Side-chain swaps in a nanobody against a Chlamydiota nicotinamidase

The target, a nicotinamidase from Chlamydiota: MKALLIVDMENDFMPTGRLGVAGADEIIPIINHLSEQFSIVLACLDFHPKNHVSFASNHPGRKIGDVIEIGGIKQILWPEHCIENAYGSEIVKGLRKEKIAAYFYKGWDPEIDSYSAFFDNARKKDTGLQKYLRSKGITEIYLAGIATEYCVLYSALDAIELGFSAFVIEDACRAINLHPDDEKKALASMKEKGVIITNSLQVEQSL

The starting nanobody: EVQLVESGGGVVQPGGSLRLSCVASRIDFDLLRMAWYRQTPGNQRDWLATITLGDYTRYADSVKGRFTVSRDNAKNTVYLQMNSLRPEDTALYYCRDMNLNYWGQGTLVTVSS

Predicted complex (target, then binder):
Amino acid sequence: MKALLIVDMENDFMPTGRLGVAGADEIIPIINHLSEQFSIVLACLDFHPKNHVSFASNHPGRKIGDVIEIGGIKQILWPEHCIENAYGSEIVKGLRKEKIAAYFYKGWDPEIDSYSAFFDNARKKDTGLQKYLRSKGITEIYLAGIATEYCVLYSALDAIELGFSAFVIEDACRAINLHPDDEKKALASMKEKGVIITNSLQVEQSL
Amino acid sequence: EVQLVESGGGVVQPGGSLRLSCVASRIDFDLLRMAWYRQTPGNQRDWLATITLGDYTRYADSVKGRFTVSRDNAKNTVYLQMNSLRPEDTALYYCRDMNLNYWGQGTLVTVSS
């Protein structure tokens, strides 16, 4: 059985949001069309407390883009974004929500960031996504959303490690590209690990 | 089908205490992120408290220190212990399953002398 996982289509990732991603608004109609083709549609959301360790504002003397070490794990410092129970963490208005069967929240522990839809970055706490997928007999996960080289990448790789087939719908993803080639490197890494890179037209034809 | 049923509401004097219960049915309760909200007439529902997997809790500033959320997975129940109640706590109280986006019907709390 196949599911669409919509990754981080939240207001703060839209071009005008606190961690705005170029072209993020352009994938909304693509994802809406994809959602009509899947019997099971899921969403994951960044959902951070105000004191979250990933926010540069919580580290005196540090700036956005700095890389620090927290508990032996490298942490990029981000702008404040996707604050729990606030506008920035709400799914964007233009996205069709009636098809979304379940929501999975990541990054809520103030002491550890979570890029993957499955686990925190220390792999200590899970979101419940794995158990949900198995309970529904889902074996193939199609990923769309933001950002290609972060939450999409980490989610796709965790899916492969957990024994799922993972498909990344490239034209329905957008990248931050802190460095110019970050998206290209992420896609190459995903292919190397067994993730299938596809596009929305190919998905429509194969379903 | 998920059903959430709140109970424990009632009339209490200022400074008093109440314990609300939310019983969930037909779900894998130990995987749920559960939250409490309240609503006064003509207003949107206000978030109060969340309890996650592994019993991690978060509170709105307006209730921090007075309200405590807890869960009993064997009974599929979430609790809201409300202490030091004030007249402004008068509201309809709802529990919510944040993963499946289901709401209960609500239980009324009235704080008056």

The site on the target spanned strand residues Ala102 to Tyr105, a helix bearing Lys131 and Tyr132, and loops carrying Phe47, Glu84, Asn85, Trp108 and Lys124 to Gly128. The nanobody met it with all three CDR loops and a little framework. Numbering is sequential along each chain, not by an antibody scheme. All structures and outcomes were computed, not measured.

The thing to know about the first variant, Arg33Ala/Met98Ala, was that it greatly weakened the predicted interaction. Arg33 in CDR1 had lain against the target's Phe47, Tyr105 and Trp108, while Met98 in CDR3 had covered Phe47 and Tyr105. With both shortened, no reliable pose emerged. This aromatic patch probably needed longer side chains, though the two swaps could not be separated.

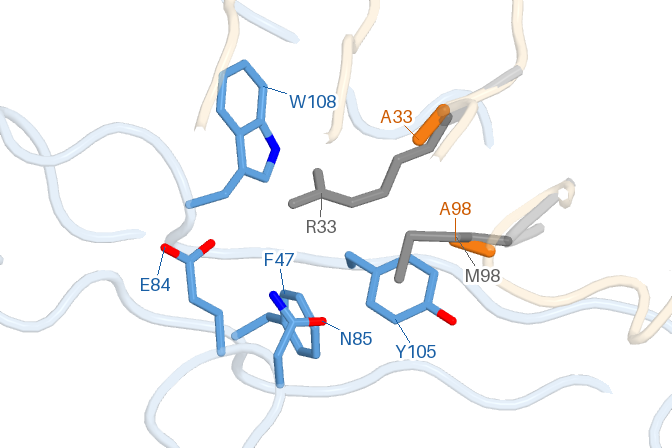
Arg33Ala/Met98Ala laid onto the earlier pose near Phe47, Tyr105 and Trp108, with old side chains gray, new ones orange and target residues blue. In every panel, a dashed line is a polar contact in that particular model; the text counts only contacts that most of the models share.

Next came Arg58Pro/Leu100Pro, and predicted binding worsened sharply, again without a dependable pose. Arg58 in CDR2 had formed a salt bridge with the target's Glu84, whereas Leu100 in CDR3 had only grazed Ala101, Ala102 and Tyr132. Proline lacks a charge and constrains the backbone, so either swap could have been responsible.

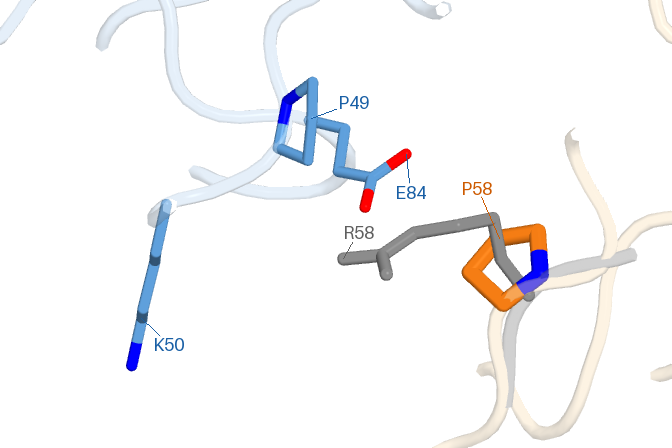
Arg58Pro laid onto the earlier pose, near the target's Pro49, Lys50 and Glu84.

Versus the running best, still the starting design, Leu100Tyr was predicted to bind about equally well. The larger ring settled against the target's Ala102 and Tyr132, and contacts shifted elsewhere, but the closer packing brought no net benefit. The swap was not kept.

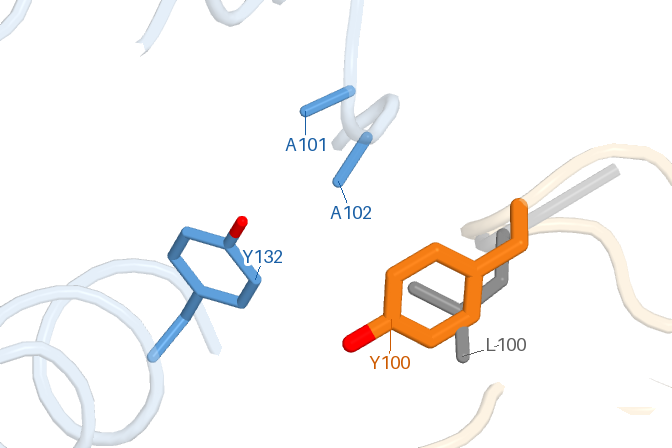
Leu100Tyr beside the target's Ala101, Ala102 and Tyr132.

According to the prediction, Asp30Glu/Leu31Phe made the binder no better or worse at holding the target. In CDR1, Glu30 merely rested on the target's Lys131, with which Asp30 had formed a salt bridge, while Phe31 kept leucine's contact with Lys131 and added Tyr132. The changes may have cancelled, and neither was retained.

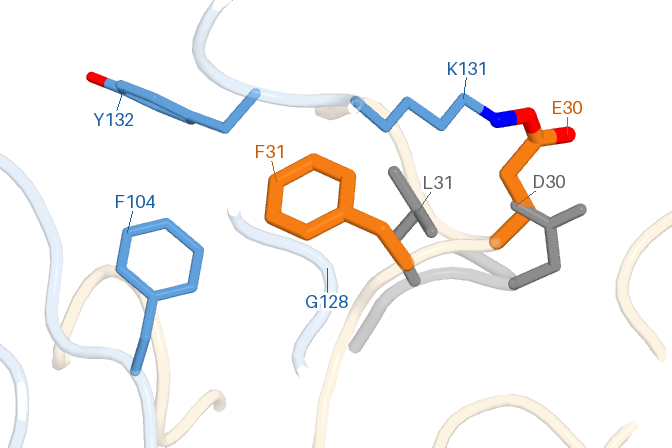
Asp30Glu/Leu31Phe near the target's Lys131 and Tyr132.

Arg58Trp/Asn99Met was a large loss for predicted binding, leaving no trustworthy pose. Besides removing the charge facing Glu84, it replaced CDR3's Asn99, which had hydrogen-bonded to the backbone of the target's Tyr103 through both main chain and side chain. Methionine's side chain cannot play that part, but its share of the loss was unknown.

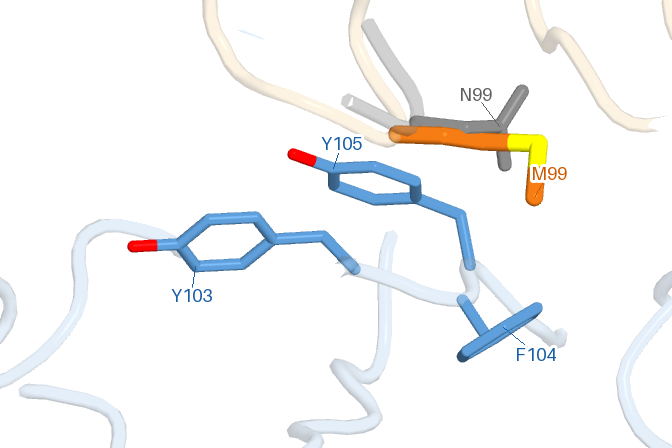
Asn99Met beside the target's Tyr103, Phe104 and Tyr105.

The thing to know about Arg58Tyr was that, on its own, it severely weakened the modelled interaction. Once more no pose could be trusted. Proline, tryptophan and tyrosine all lack arginine's positive charge, and this single swap suggested that the salt bridge to the target's Glu84 was an anchor.

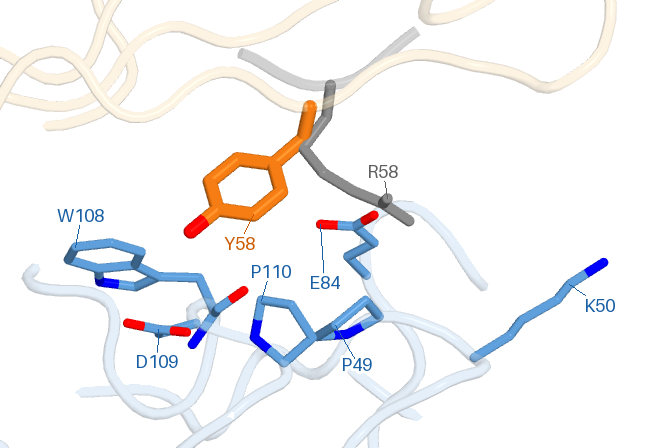
Arg58Tyr near the target's Glu84, Trp108 and Pro110.

With Leu100Ile, predicted binding held. Isoleucine only brushed the target's Ala101, while in CDR1 Phe29 reached the target's Tyr132 and Leu31 left Lys131. Like tyrosine, it suggested that packing at position 100 mattered little, and leucine stayed.

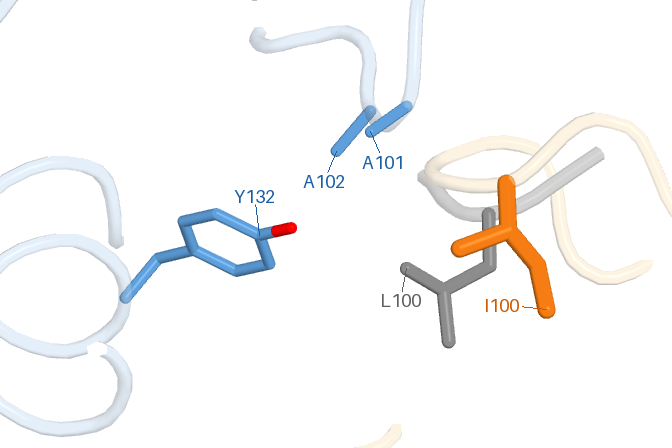
Leu100Ile near the target's Ala101, Ala102 and Tyr132.

Versus the running best, the Arg33Glu variant was probably the weaker binder. Glutamate scarcely reached the target's Tyr105 and gave up Phe47 and Trp108. Aromatic faces are electron-rich, so a short, negative side chain was plausibly a poor substitute for a long, positive one.

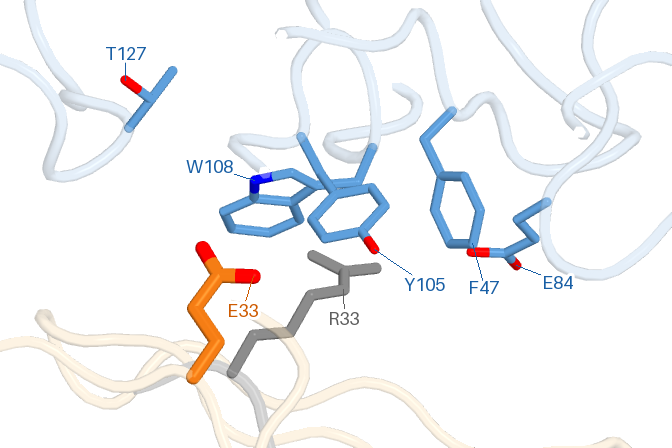
Arg33Glu near the target's Phe47, Tyr105 and Trp108.

According to the prediction, Leu32Tyr made the binder better at holding the target. Leucine at this CDR1 position had made no lasting contact, whereas tyrosine lay against the target's Thr127 and Gly128. Glycine leaves backbone exposed, which may have suited a flat ring. The binder's Phe29 also gained Tyr132, although Leu31 and Tyr56 lost contacts. This variant became the running best.

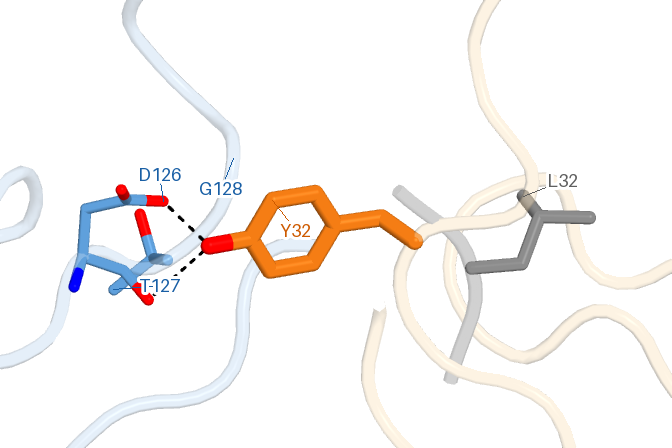
Leu32Tyr beside the target's Asp126, Thr127 and Gly128.

Thr52Met was a large loss for predicted binding. Both side chains at this CDR2 position touched the target's Trp108, but with methionine the binder's Asp28 lost a salt bridge to Lys136, Tyr32 left Thr127, and Met98 left Phe47. The extra length may have pushed the partners out of register.

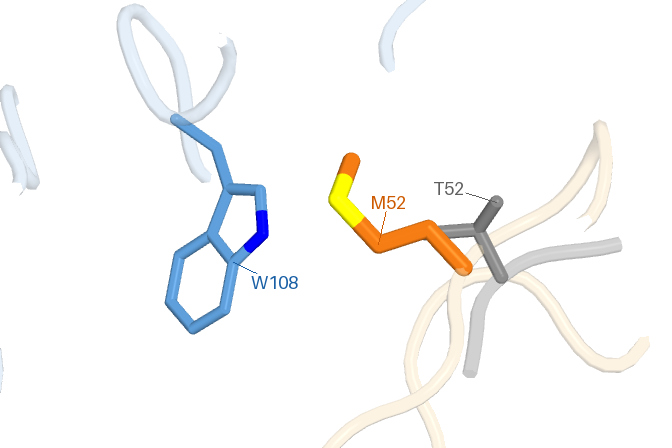
Thr52Met beside the target's Trp108.

The thing to know about Tyr32Phe/Asn101Trp was that it weakened the predicted interaction. Phe32 touched the target's Gly128 and Lys131 instead of Thr127 and Gly128. In CDR3, Trp101 kept asparagine's packing on Tyr103 and added a hydrogen bond to Tyr105. Yet the binder's Asp28, Phe29 and Met98 each lost a contact, and neither swap could be blamed alone.

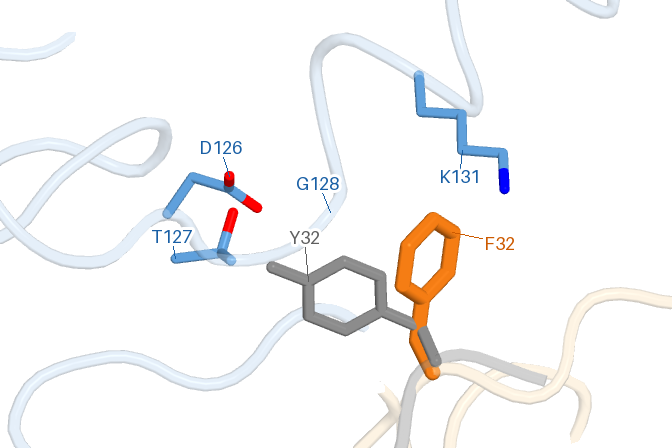
Tyr32Phe near the target's Thr127, Gly128 and Lys131.

When Tyr32Met was tested, predicted binding worsened. Methionine found no stable partner where the ring had met the target's Thr127 and Gly128, and the binder's Thr52 slipped off Trp108. A flexible chain apparently could not stand in for the ring.

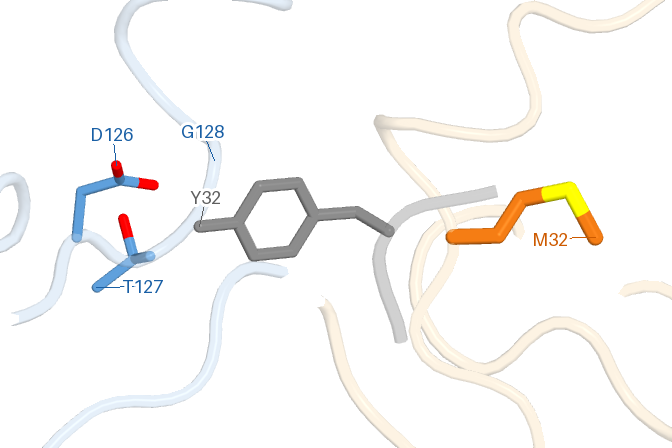
Tyr32Met near the target's Asp126, Thr127 and Gly128.

Versus the running best, Arg33Met/Asn101Arg was probably the stronger binder. Met33 kept the target's Trp108 but released Tyr105, while Arg101 packed on Tyr103 and hydrogen-bonded to Tyr105. Elsewhere, the binder's Tyr32 moved from Thr127 to Tyr132, Leu31 regained Lys131, and framework Tyr37 hydrogen-bonded to Asn85, while Asp28 and Phe29 lost contacts. Position 33 evidently could do without a positive charge in this setting. The credit belonged to the pair, and both swaps were carried forward.

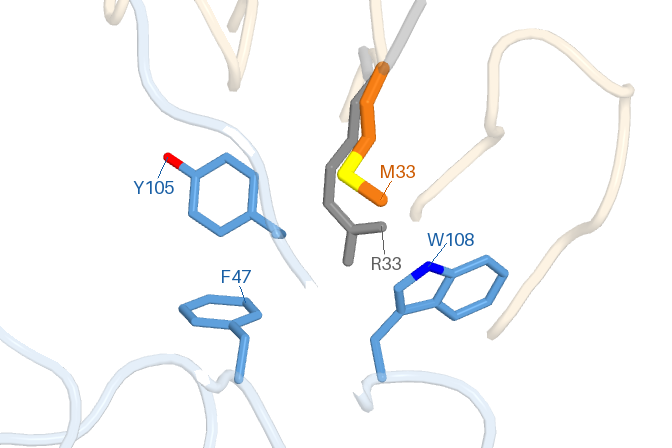
Arg33Met near the target's Phe47, Tyr105 and Trp108.

According to the prediction, Leu53Asn/Gly54Asp made the binder better at holding the target. In CDR2, Leu53 had rested on the target's Gly128, but Asn53 only skimmed Gly128 and Lys131. Asp54, replacing a glycine with no steady partner, sat near the target's like-charged Asp126. Looser packing and possible repulsion did not explain the gain, but this became the running best.

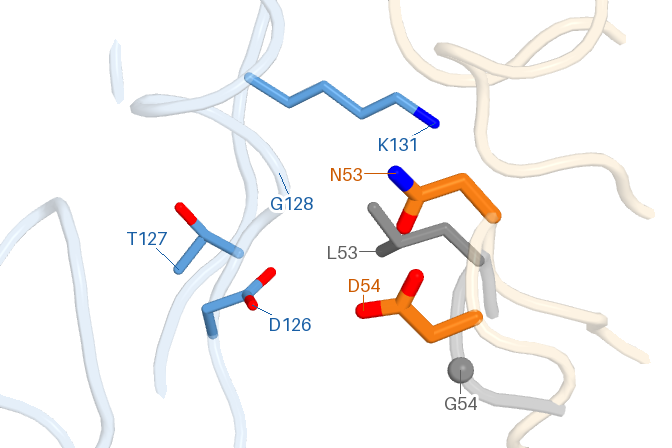
Leu53Asn/Gly54Asp near the target's Asp126, Gly128 and Lys131.

Met98Tyr was a loss for predicted binding. Tyrosine preserved the packing on the target's Phe47 and Tyr105 and the backbone hydrogen bond to Tyr105, and even added a hydrogen bond to Asn85. However, the binder's Tyr32, Tyr56 and Arg58 came away from Tyr132, Lys125 and Trp108, respectively. The rigid ring may have improved its own surroundings at the expense of the wider fit.

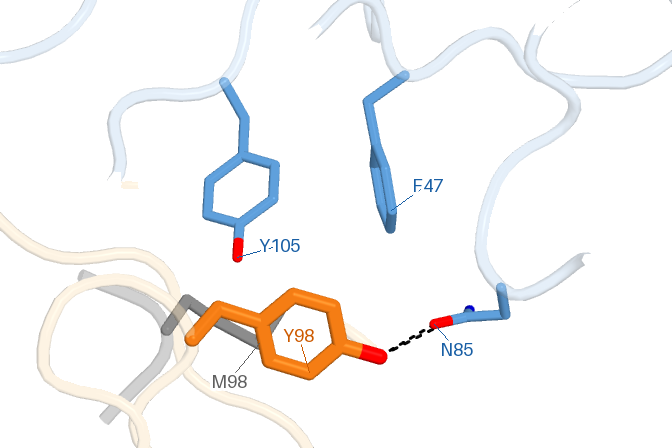
Met98Tyr beside the target's Phe47, Asn85 and Tyr105.

The thing to know about Tyr32Leu, a return to the original residue, was that it weakened the predicted interaction. Leucine lost the ring's contact with the target's Tyr132, and gains elsewhere, including a hydrogen bond from the binder's Asn53 to Asp126, did not compensate. Tyrosine thus appeared to matter even after changing partners.

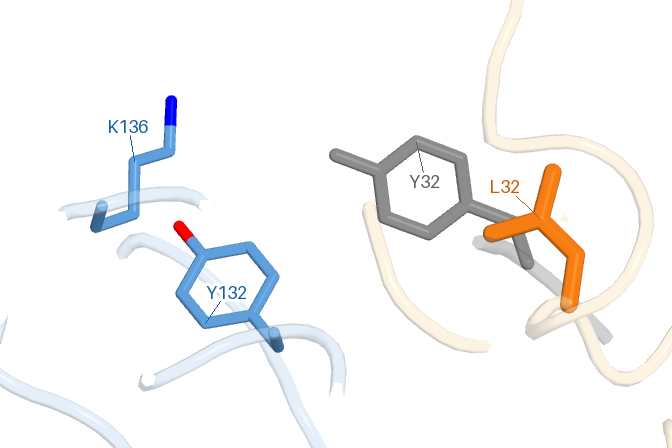
Tyr32Leu near the target's Tyr132 and Lys136.

With Leu31Asn/Arg101Ser, predicted binding worsened. Leu31 had packed on the target's Lys131 and Ser135; Asn31 kept Lys131 and hydrogen-bonded to the backbone of Gly128 instead. Ser101 hardly reached Tyr103 and lost the bond to Tyr105, and the binder's Tyr37 lost its bond to Asn85. Shortening Arg101 was a plausible cause, but was not tested alone.

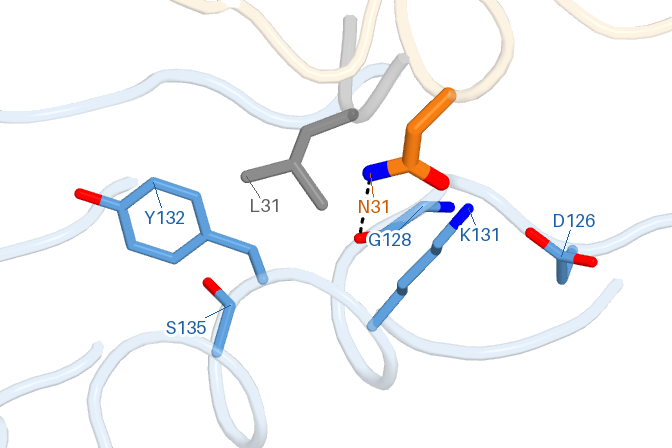
Leu31Asn near the target's Gly128, Lys131 and Ser135.

Versus the running best, Leu31Thr/Arg101Asn was predicted to be a far weaker binder. Thr31 touched the target's Lys131 and Tyr132 but not Ser135, and Asn101 made no lasting contact, although asparagine had reached Tyr103 in the starting design. Again a smaller, polar residue at 31 and a shorter one at 101 fared poorly together.

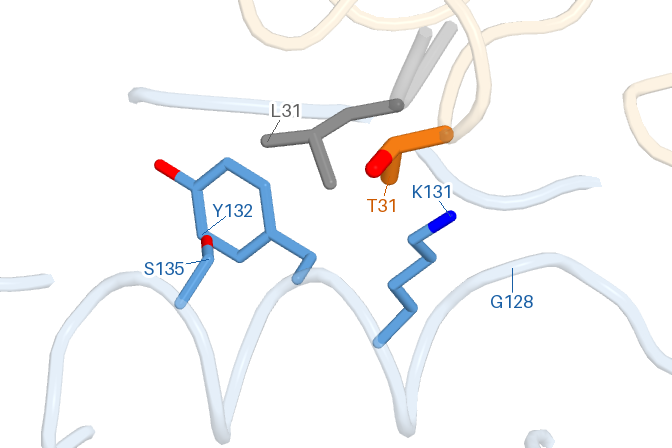
Leu31Thr near the target's Lys131, Tyr132 and Ser135.

The best design overall therefore carried Leu32Tyr/Arg33Met/Leu53Asn/Gly54Asp/Asn101Arg. It had a confidently modelled interface and was predicted to bind far better than the start.

Its sequence: EVQLVESGGGVVQPGGSLRLSCVASRIDFDLYMMAWYRQTPGNQRDWLATITNDDYTRYADSVKGRFTVSRDNAKNTVYLQMNSLRPEDTALYYCRDMNLRYWGQGTLVTVSS

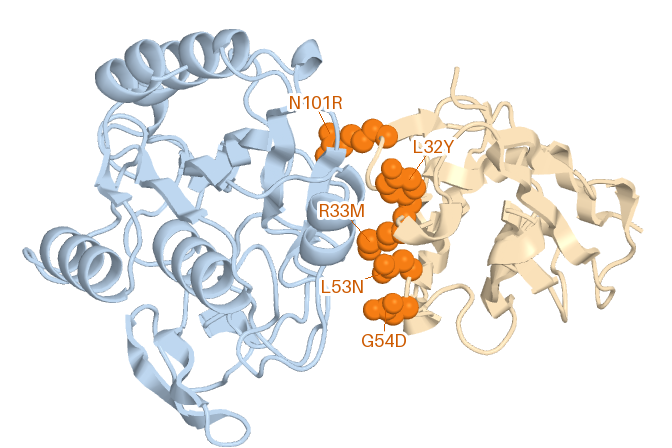
The final complex, with the target pale blue, the binder pale orange and side chains that differ from the start as orange spheres.

Against this target, the predictions favored a binder with arginine at 58 facing the target's Glu84, tyrosine at 32 against the Thr127 to Tyr132 region, and compact threonine at 52 on Trp108. The aromatic patch of Phe47, Tyr105 and Trp108 was best served by methionines at 98 and 33, the latter adopted together with a long, hydrogen-bonding arginine at 101 that reached Tyr103 and Tyr105. Asn99 on the backbone of Tyr103, and Asp30 and Leu31 on Lys131, remained in place, though none was tested alone. Asn53 and Asp54 were favored as a pair for unclear reasons, and position 100 accepted leucine, isoleucine or tyrosine.

The predictions argued against uncharged replacements at 58, glutamate at 33, aliphatic side chains at 32, greater bulk at 52 or 98, and shrinking 31 and 101 together. They also cautioned against trusting a new hydrogen bond until the rest of the interface had been checked.